# A nanobody against 3-oxoacyl-ACP reductase FabG

Target, 3-oxoacyl-ACP reductase FabG: MRFHGKGVIVTGGSRGIGRAIAHALAMEGARVAILARNAESGNDAAAQIETGGGEAFFLQADVSAEDQVQRATGEALRRLGRVDILVNNAGIHSGAPFDQETRSDWQSLFEVNVLGTVFPSQAVVPHMVEQGGGRIVHIASKAAVVGERGHVAYSASKGAVLSLTRAMAVDLAPHGITVNAVCPGPVVTDMLLEAIPDDAGQRKLARQAPLGRLGQPEDVAAAVLYLASDGAGWCTGQTIVVDGGLSILL

Starting nanobody, numbered sequentially along the chain: QVQLQESGGGLVQPGGSLRLSCAASGFTFSYYDMYWVRQAPEKGLEWVSTIDPDGTDIYYKDSVKGRFTVSRDNAKNTLYLQMNSLKPEDAAQYYCATIDSYDDGEAYRGQGTQVTVSS

Computed backbone of the complex, before any changes:
């Protein structure tokens, strides 16, 4: 089991990509704390992991609220005994024409996507330093590396996450902590299936990717697990784009 | 906040017609593919039609092809479904939907409008 004995925090781990990451780590022996805002989905995600023979529990936190993050991280450390891996997956999305994006839109996106990456990282780093190392993986977006119409503030917030990745990697390397990012493309989630429930409806989106299909949350989780693993110890400050080839088209 | 509001449902006899509307707000309607989806009593959710941002690529479920016509008016942020030659199996709650982003599969669906077909 690649992650046996590892303590993990996954933010936004109650659904979608974050849930798949939490599940995959737990199935490989990690003990996983799921941080999210919604208690129903968070407890459901933890219960599903435990039914599958893994170890997980839910803690409620809004990553944009520094005091909530400090409290949740403290409880996670108490229950896990250590934090070896932090996955910063919590985020929000919004879009509008550039000239119609409001100050409030910008503030919300940066509070959640940027500060919501910073606060959990600041909370766990002292413990990783004391433990002699760690793995931090940020979930950014394909929008951080290519232009996406109608999503300027969102793309900027995820671009800031890539800058955080590089800067944190340099600062934290002396402590044996690696910091990397994953940029997902479009993935099939339960939310997408509620709007477009079958393959016929999804075909146009799938054909846009060179690999000819939509991603699954598990495609993204595979990259996260590599970056979180002991085998990635020489990889820091890097970004893996997992998007079926979308970002390299002309 | 993305909002989708369907209207135009009602009771119609077999062979009749209805026109559904979906008013969109909270996003730039003209940038997005729009979808019609329906749910009949005791059945799962079923895709009906897709229309791309400029209205040039249009797709239909086989069972409605030739009878239903999707259209959009980007100036009014409104999606339409013209339903002709209605059959009892078309009776369902009809929803409009959209996908906001490739990245996380963010999707939105309205509360729906009821279509009932009975003699």
């Amino acid at each position: 089991m690649r992650f046996h004995g590892k303590g993990v925090i996954v933010t936004g781990g109650s659904r979608g990509i974050g849930r798949a990451i939490a599940h995959a780590l737990a199935m490989e022996g990690a003990r996983v704390a799921i941080l999210a805002r919604n208690a129903e989905s968070g407890n459901d995600a933890a219960a599903q992991i435990e039914t599958g023979g893994g170890e997980a529990f839910f803690l409620q936190a809004d990553v944009s609220a520094e005091d909530q993050v400090q409290r949740a991280t403290g409880e996670a450390l108490r229950r896990l005994g250590r934090v070896d891996i932090l996955v910063n997956n919590a985020g929000i999305h919004s879009g509008a024409p550039f000239d119609q994006e409001t100050r409030s839109d910008w503030q919300s996106l940066f509070e959640v996507n940027v500060l919501g990456t910073v606060f959990p990282s600041q909370a766990v780093v002292p413990h990783m330093v004391e433990q002699g190392g760690g793995r931090i993986v940020h979930i950014a977006s394909k929008a951080a590396v290519v232009g996406e119409r109608g999503h300027v503030a969102y793309s900027a917030s995820k671009g800031a996450v890539l800058s955080l990745t590089r800067a944190m990697a340099v600062d934290l390397a002396p402590h044996g902590i690696t910091v990397n990012a994953v940029c997902p493309g479009p993935v099939v989630t339960d939310m997408l299936l509620e709007a477009i429930p079958d393959d016929a409806g999804q075909r146009k989106l799938a054909r846009q990717a060179p690999l000819g299909r939509l991603g699954q949350p598990e495609d993204v989780a595979a990259a996260v697990l590599y970056l979180a693993s002991d085998g990635a110890g020489w990889c820091t400050g890097q970004t893996i784009v997992v998007d079926g080839g979308l970002s390299i088209l002309l | 906040q993305v909002q989708l509001q369907e209207s135009g449902g009602g009771l119609v006899q077999p062979g009749g017609s209805l026109r559904l509307s979906c008013a969109a707000s909270g996003f730039t309607f003209s940038y997005y593919d729009m979808y019609w989806v329906r749910q009949a009593p005791e059945k799962g959710l079923e895709w009906v039609s897709t229309i791309d941002p400029d209205g040039t690529d249009i797709y239909y479920k086989d069972s409605v092809k030739g009878r239903f016509t999707v259209s959009r008016d980007n100036a009014k942020n409104t999606l339409y479904l013209q339903m002709n030659s209605l059959k009892p199996e078309d009776a369902a709650q009809y929803y409009c939907a959209t996908i906001d982003s490739y990245d996380d599969g963010e999707a939105y669906r309205g509360q729906g409008t009821q279509v009932t077909v009975s003699s």

All structures and effects on binding described here came from computation rather than experiment.

## Round 1: Y to P at position 102, D to G at position 104

In the binder's CDR3, Y102 rested against target L205, while D104 only grazed target I17, Y154 and T189. Replacing both left the predicted stability of the complex about the same, so the starting design remained the baseline.

The binder shifted, bringing P102 against target E148 and H151 and breaking the salt bridge from binder D33 to target K204. Gains and losses may have cancelled.

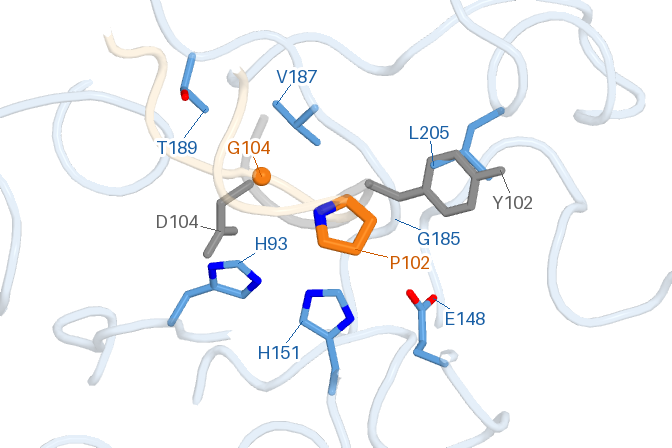
Y to P at position 102 and D to G at position 104, with old side chains gray, new ones orange and target residues, including E148, H151 and L205, blue. Each close-up shows one of several predicted models, with close polar atoms joined by dashes; only those that persist from model to model count as bonds in the text.

## Round 2: A to W at position 107

The small CDR3 residue A107 lay against target M191. Tryptophan was predicted to destabilize the complex and was dropped.

No reliable binding geometry emerged. The indole may have been too bulky, but there were no contacts to confirm this.

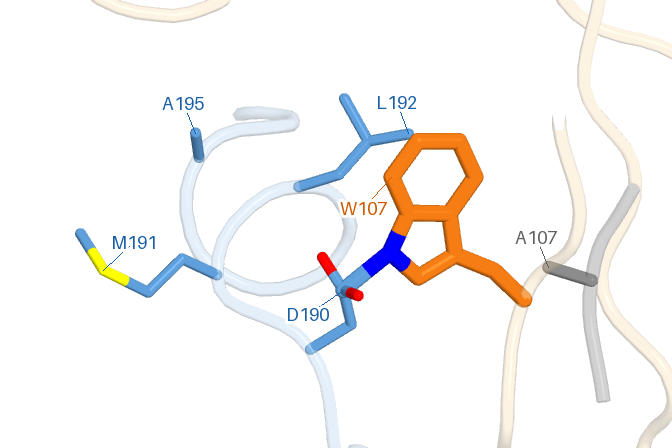
A to W at position 107, with target D190, M191, L192 and A195.

## Round 3: Y to T at position 31, T to E at position 50

Y31 in CDR1 contacted target R149 and G150, and T50 in CDR2 lightly brushed target G201. The pair of edits lowered predicted stability, and the baseline stood.

This variant could not be placed on the target with confidence either. Losing the aromatic ring or adding a charge could each have been responsible.

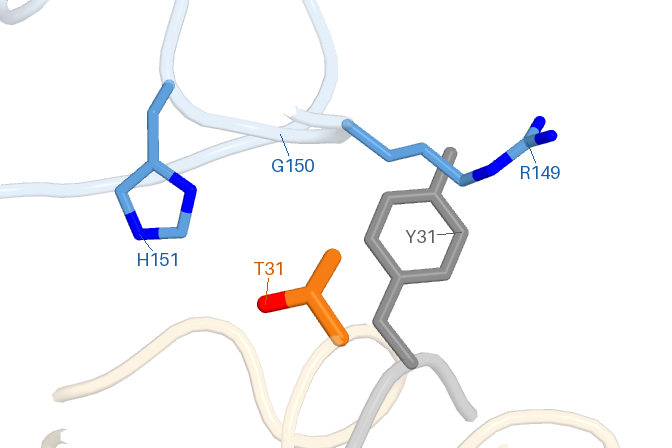
Y to T at position 31, with target R149, G150 and H151.

## Round 4: S to L at position 101

S101 in CDR3 sat against target H93. With leucine there, the complex was predicted to be about as stable as before, and the edit was not kept.

L101 reached target P186 and L205 instead, and binder D104 gained a hydrogen bond to the backbone of target I17. Trading one surface for another apparently brought no net benefit.

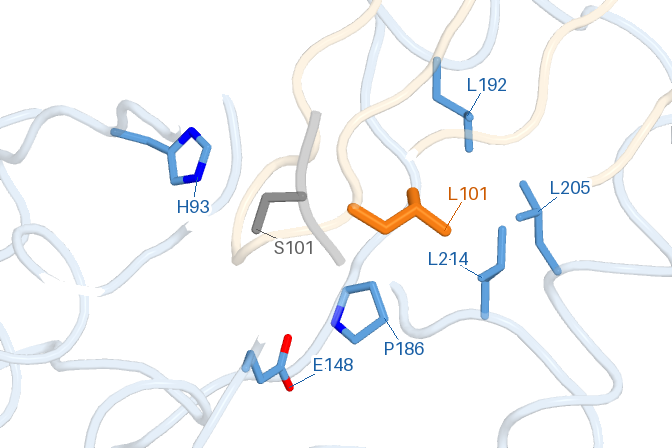
S to L at position 101, with target H93, P186 and L205.

## Round 5: G to L at position 105

G105 in CDR3 made a backbone hydrogen bond to target T189. Leucine was predicted to stabilize the complex greatly, and this design became the baseline.

L105 kept that bond, added a backbone-to-backbone bond with target V187, and nestled among target P186, V187, V188, L192 and L214. The binder shifted, and its D103 also paired with the V187 backbone. The leucine probably filled a hydrophobic pocket that glycine could not, anchoring the loop where its backbone could bond to the target.

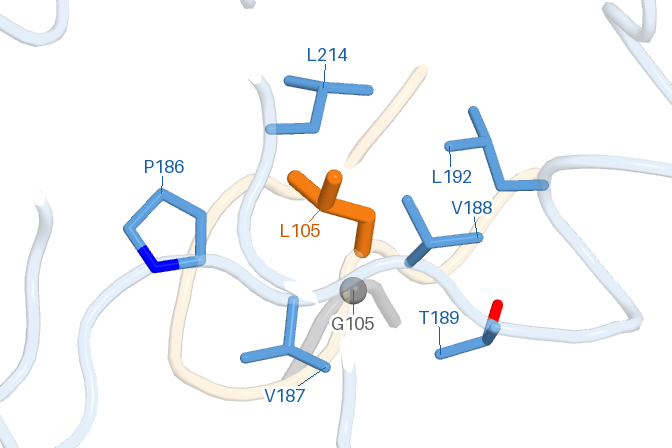
G to L at position 105, with target P186, V187, V188, T189, L192 and L214.

## Round 6: Y to L at position 102

In the new baseline, binder Y102 touched target H93, E148 and H151 and hydrogen-bonded to H151. The modelled complex became more stable with leucine, which was carried forward.

L102 gave up the hydrogen bond but retained all three neighbours and added target Y154. Binder E106 also gained packing and a hydrogen bond with target H93. A compact, branched side chain may have fitted among these rings better than tyrosine did.

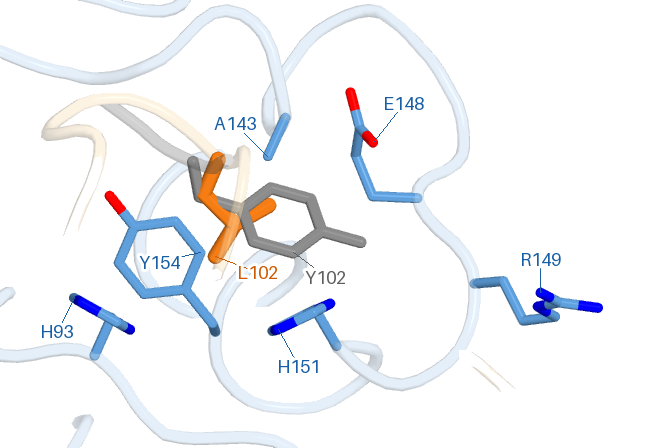
Y to L at position 102, with target H93, E148, H151 and Y154.

## Round 7: D to E at position 57

D57 in CDR2 had no consistent contact with the target. Lengthening it made no appreciable difference to predicted stability, and aspartate stayed.

E57 just reached target K204. So glancing an encounter between opposite charges was probably worth little.

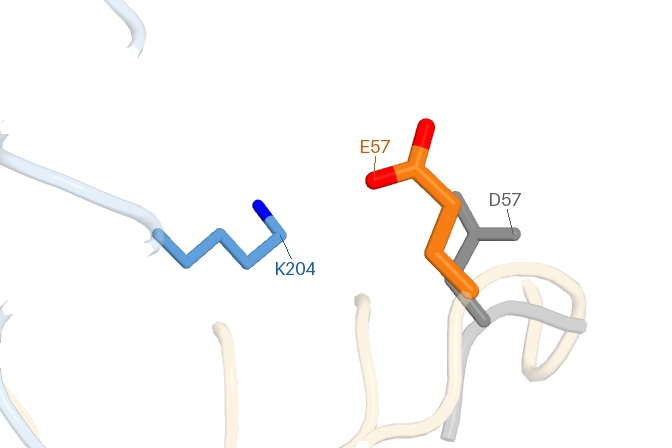
D to E at position 57, with target K204.

## Round 8: T to I at position 28, Y to D at position 31

Both CDR1 residues leaned on target P97. Y31 also covered target R149 and G150, and its backbone hydrogen-bonded to R149. Together the edits were predicted to destabilize the complex severely, and neither was kept.

I28 still met P97, while D31 formed a salt bridge with R149 but lost P97 and G150. Farther away, hydrogen bonds from binder E106 and R109 disappeared. The ion pair seemingly could not replace the ring's broad packing, although the two edits were not tested separately.

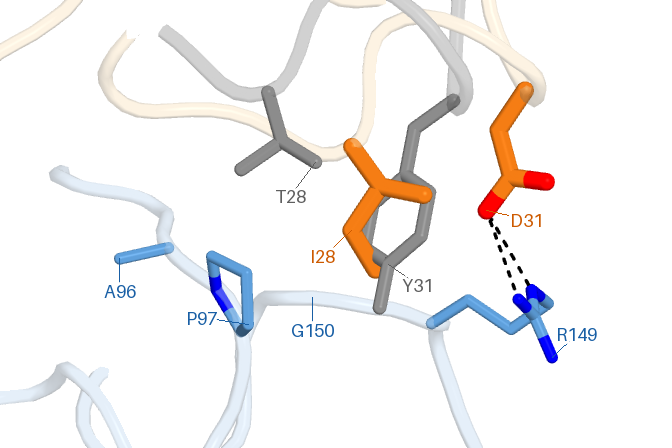
Y to D at position 31 and T to I at position 28, with target P97, R149 and G150.

## Round 9: D to Q at position 33, I to F at position 99

D33 in CDR1 formed a salt bridge with target K204, and I99 in CDR3 fitted against target L192, I196 and L205. Predicted stability fell sharply, leaving the baseline in place.

Q33 hydrogen-bonded to the backbone of target G201, and F99 exchanged its three partners for target L193. Framework contacts rearranged too. The lost charge, the larger ring or both could explain the result.

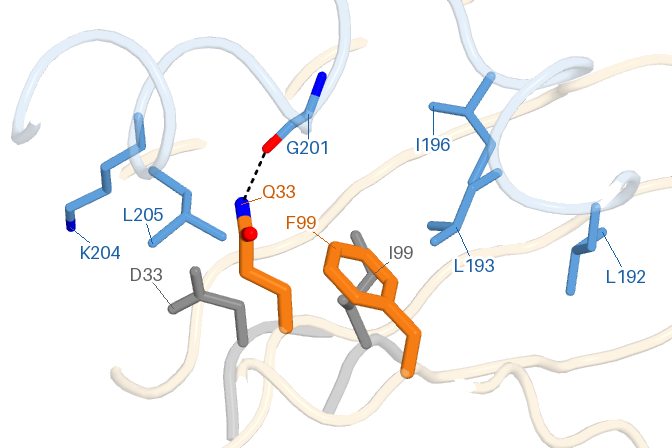
I to F at position 99 and D to Q at position 33, with target L192, L193, I196, G201, K204 and L205.

## Round 10: S to G at position 101, A to S at position 107

Binder S101 now only skimmed target P186 and L205, while A107 rested on target L192. The prediction for the double edit was a less stable complex, so it was discarded.

S107 kept L192 and gained hydrogen bonds to target D190, but binder L102 and E106 both lost their hold on target H93. Glycine may have loosened the loop, or the new bonds may have drawn it aside.

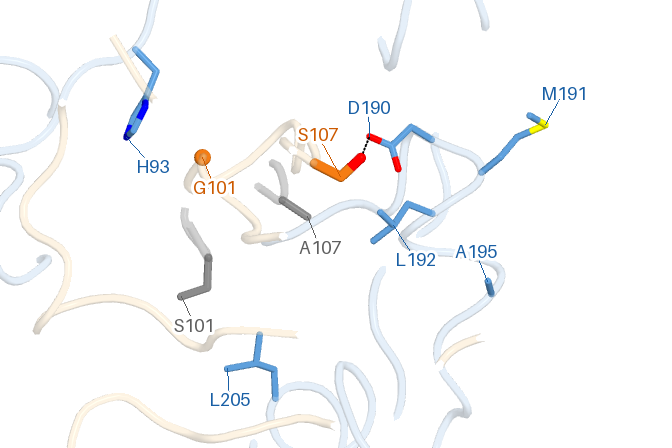
A to S at position 107 and S to G at position 101, with target H93, D190 and L192.

## Round 11: I to L at position 99

Binder I99, seated against target L192, I196 and L205, was exchanged for its isomer. The edit was predicted to destabilize the complex, and isoleucine was retained.

L99 touched the same three residues, although binder A107 lost contact with L192. The contacts explained little, but the result suggested that the position of the side chain's branch mattered.

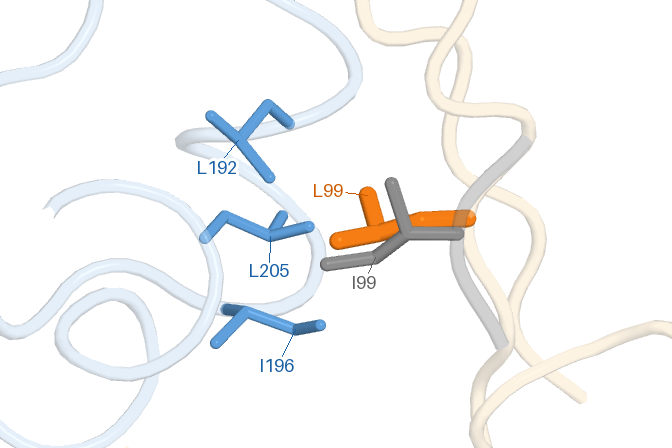
I to L at position 99, with target L192, I196 and L205.

## Round 12: P to G at position 53, I to Y at position 99

P53 in CDR2 made only marginal contact with target R149, whereas binder I99 occupied its hydrophobic patch. A large predicted destabilization followed, and the baseline held.

G53 had no lasting contact. Y99 remained on the patch, but framework W47 lost its backbone hydrogen bond to target D198 and its contact with G201. A new salt bridge from binder D57 to target K204 did not compensate. Tyrosine may have wedged the surfaces apart, and glycine may also have made CDR2 more flexible.

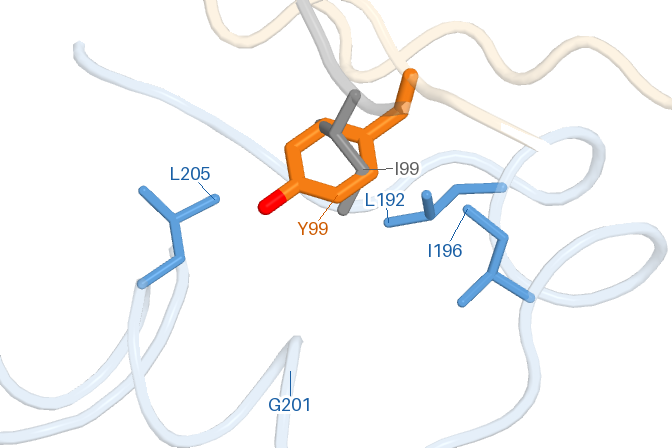
I to Y at position 99, with target L192, I196, G201 and L205.

## Round 13: Y to P at position 35

Y35, at the end of CDR1, pressed against target I196. Proline strongly destabilized the computed complex and was rejected.

P35 still touched I196, and the loss of binder E106's hydrogen bond to target H93 hardly explained so large an effect. Proline lacks a backbone NH and may have distorted the underlying strand, besides offering less surface.

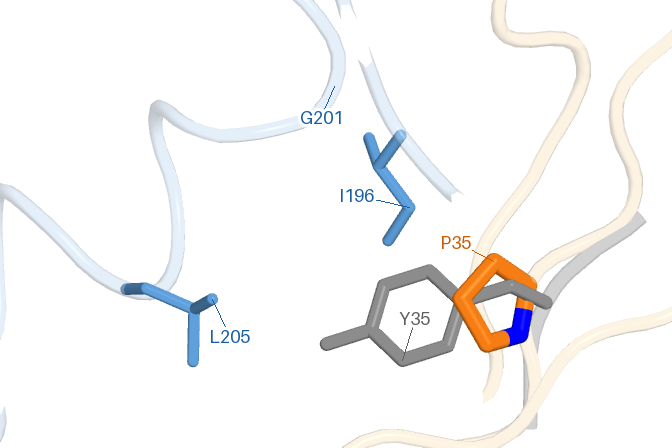
Y to P at position 35, with target I196, G201 and L205.

## Round 14: D to G at position 104, E to L at position 106

In CDR3, D104 lay against target T189, and E106 both touched and hydrogen-bonded to target H93. These edits were predicted to stabilize the complex, and both entered the baseline.

G104 made only faint contacts, L106 lay against H93 without the hydrogen bond, and binder D103 gained contact with target P184. Removing two carboxylates may have reduced the cost of shedding water, or glycine may have eased the turn. Neither edit could be credited alone, as the same glycine had appeared before only in the neutral pair of round 1.

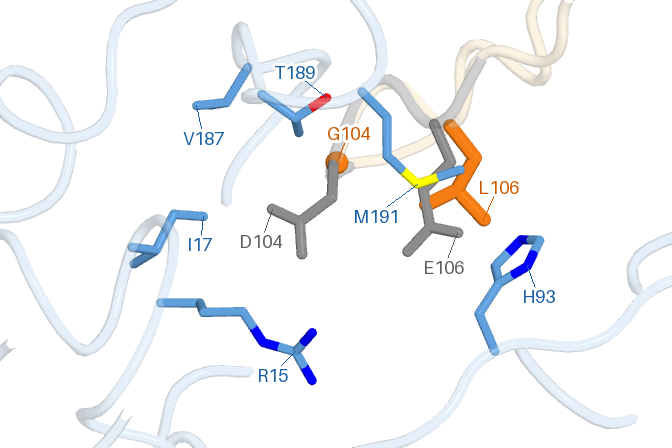
E to L at position 106 and D to G at position 104, with target H93, V187 and T189.

## Round 15: I to M at position 99, Y to F at position 108

Binder I99 still contacted target L192, I196 and L205, and Y108 in CDR3 rested on target M191. The edited complex was predicted to be far less stable, and both edits were dropped.

The binder moved. M99 met target L193, I196 and R203, F108 scarcely reached L192, and binder Y31 lost its backbone bond to target R149. Flexible methionine may have located the loop less precisely, though the missing hydroxyl at position 108 could have contributed.

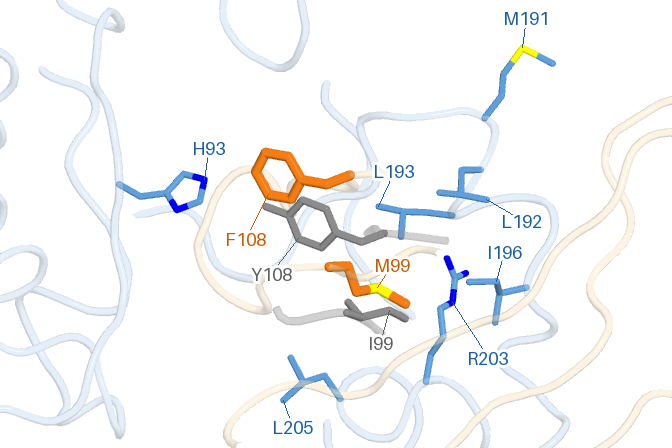
I to M at position 99 and Y to F at position 108, with target M191, L192, L193, I196 and R203.

## The final design

The best design came from round 14. It carried Y to L at position 102, D to G at position 104, G to L at position 105 and E to L at position 106, and its complex was predicted to be far more stable than the starting one.

Final sequence: QVQLQESGGGLVQPGGSLRLSCAASGFTFSYYDMYWVRQAPEKGLEWVSTIDPDGTDIYYKDSVKGRFTVSRDNAKNTLYLQMNSLKPEDAAQYYCATIDSLDGLLAYRGQGTQVTVSS

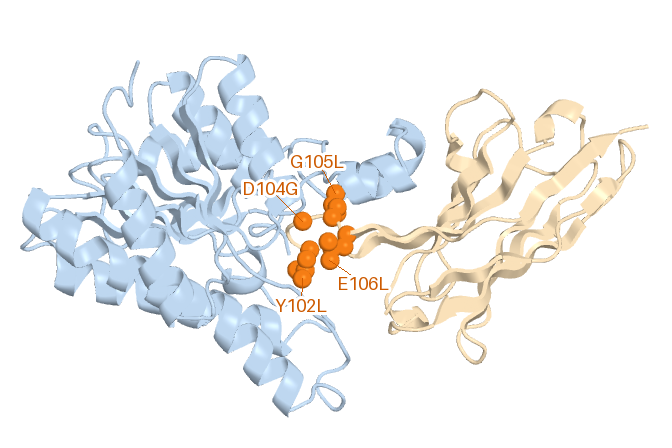
The final complex, with the target pale blue, the binder pale orange and side chains that differ from the start as orange spheres.

## What FabG wanted from a binder

The predictions favored leucines in CDR3. The clearest case was binder L105, against target P186, V187, L192 and L214, followed by L102, among target H93, E148, H151 and Y154. Binder G104 and L106 were favored as a pair. Polar anchors accompanied this packing in the final model: binder D100 bonded to target H151, and binder D103 to target S141 and Y154.

The predictions also favored keeping isoleucine at binder position 99, against target L192, I196 and L205. Every variant that replaced it fared worse, although only leucine was tested alone. In CDR1, the favored design kept aromatic Y31 and Y35, along with acidic D33 opposite target K204, while framework L45 and W47 contacted the target between A195 and G201.

The edits to avoid were tryptophan at binder position 107, proline at 35 and, on the evidence of paired edits, small polar residues at 31. An added hydrogen bond or salt bridge did not raise predicted stability in designs that gave up several established contacts.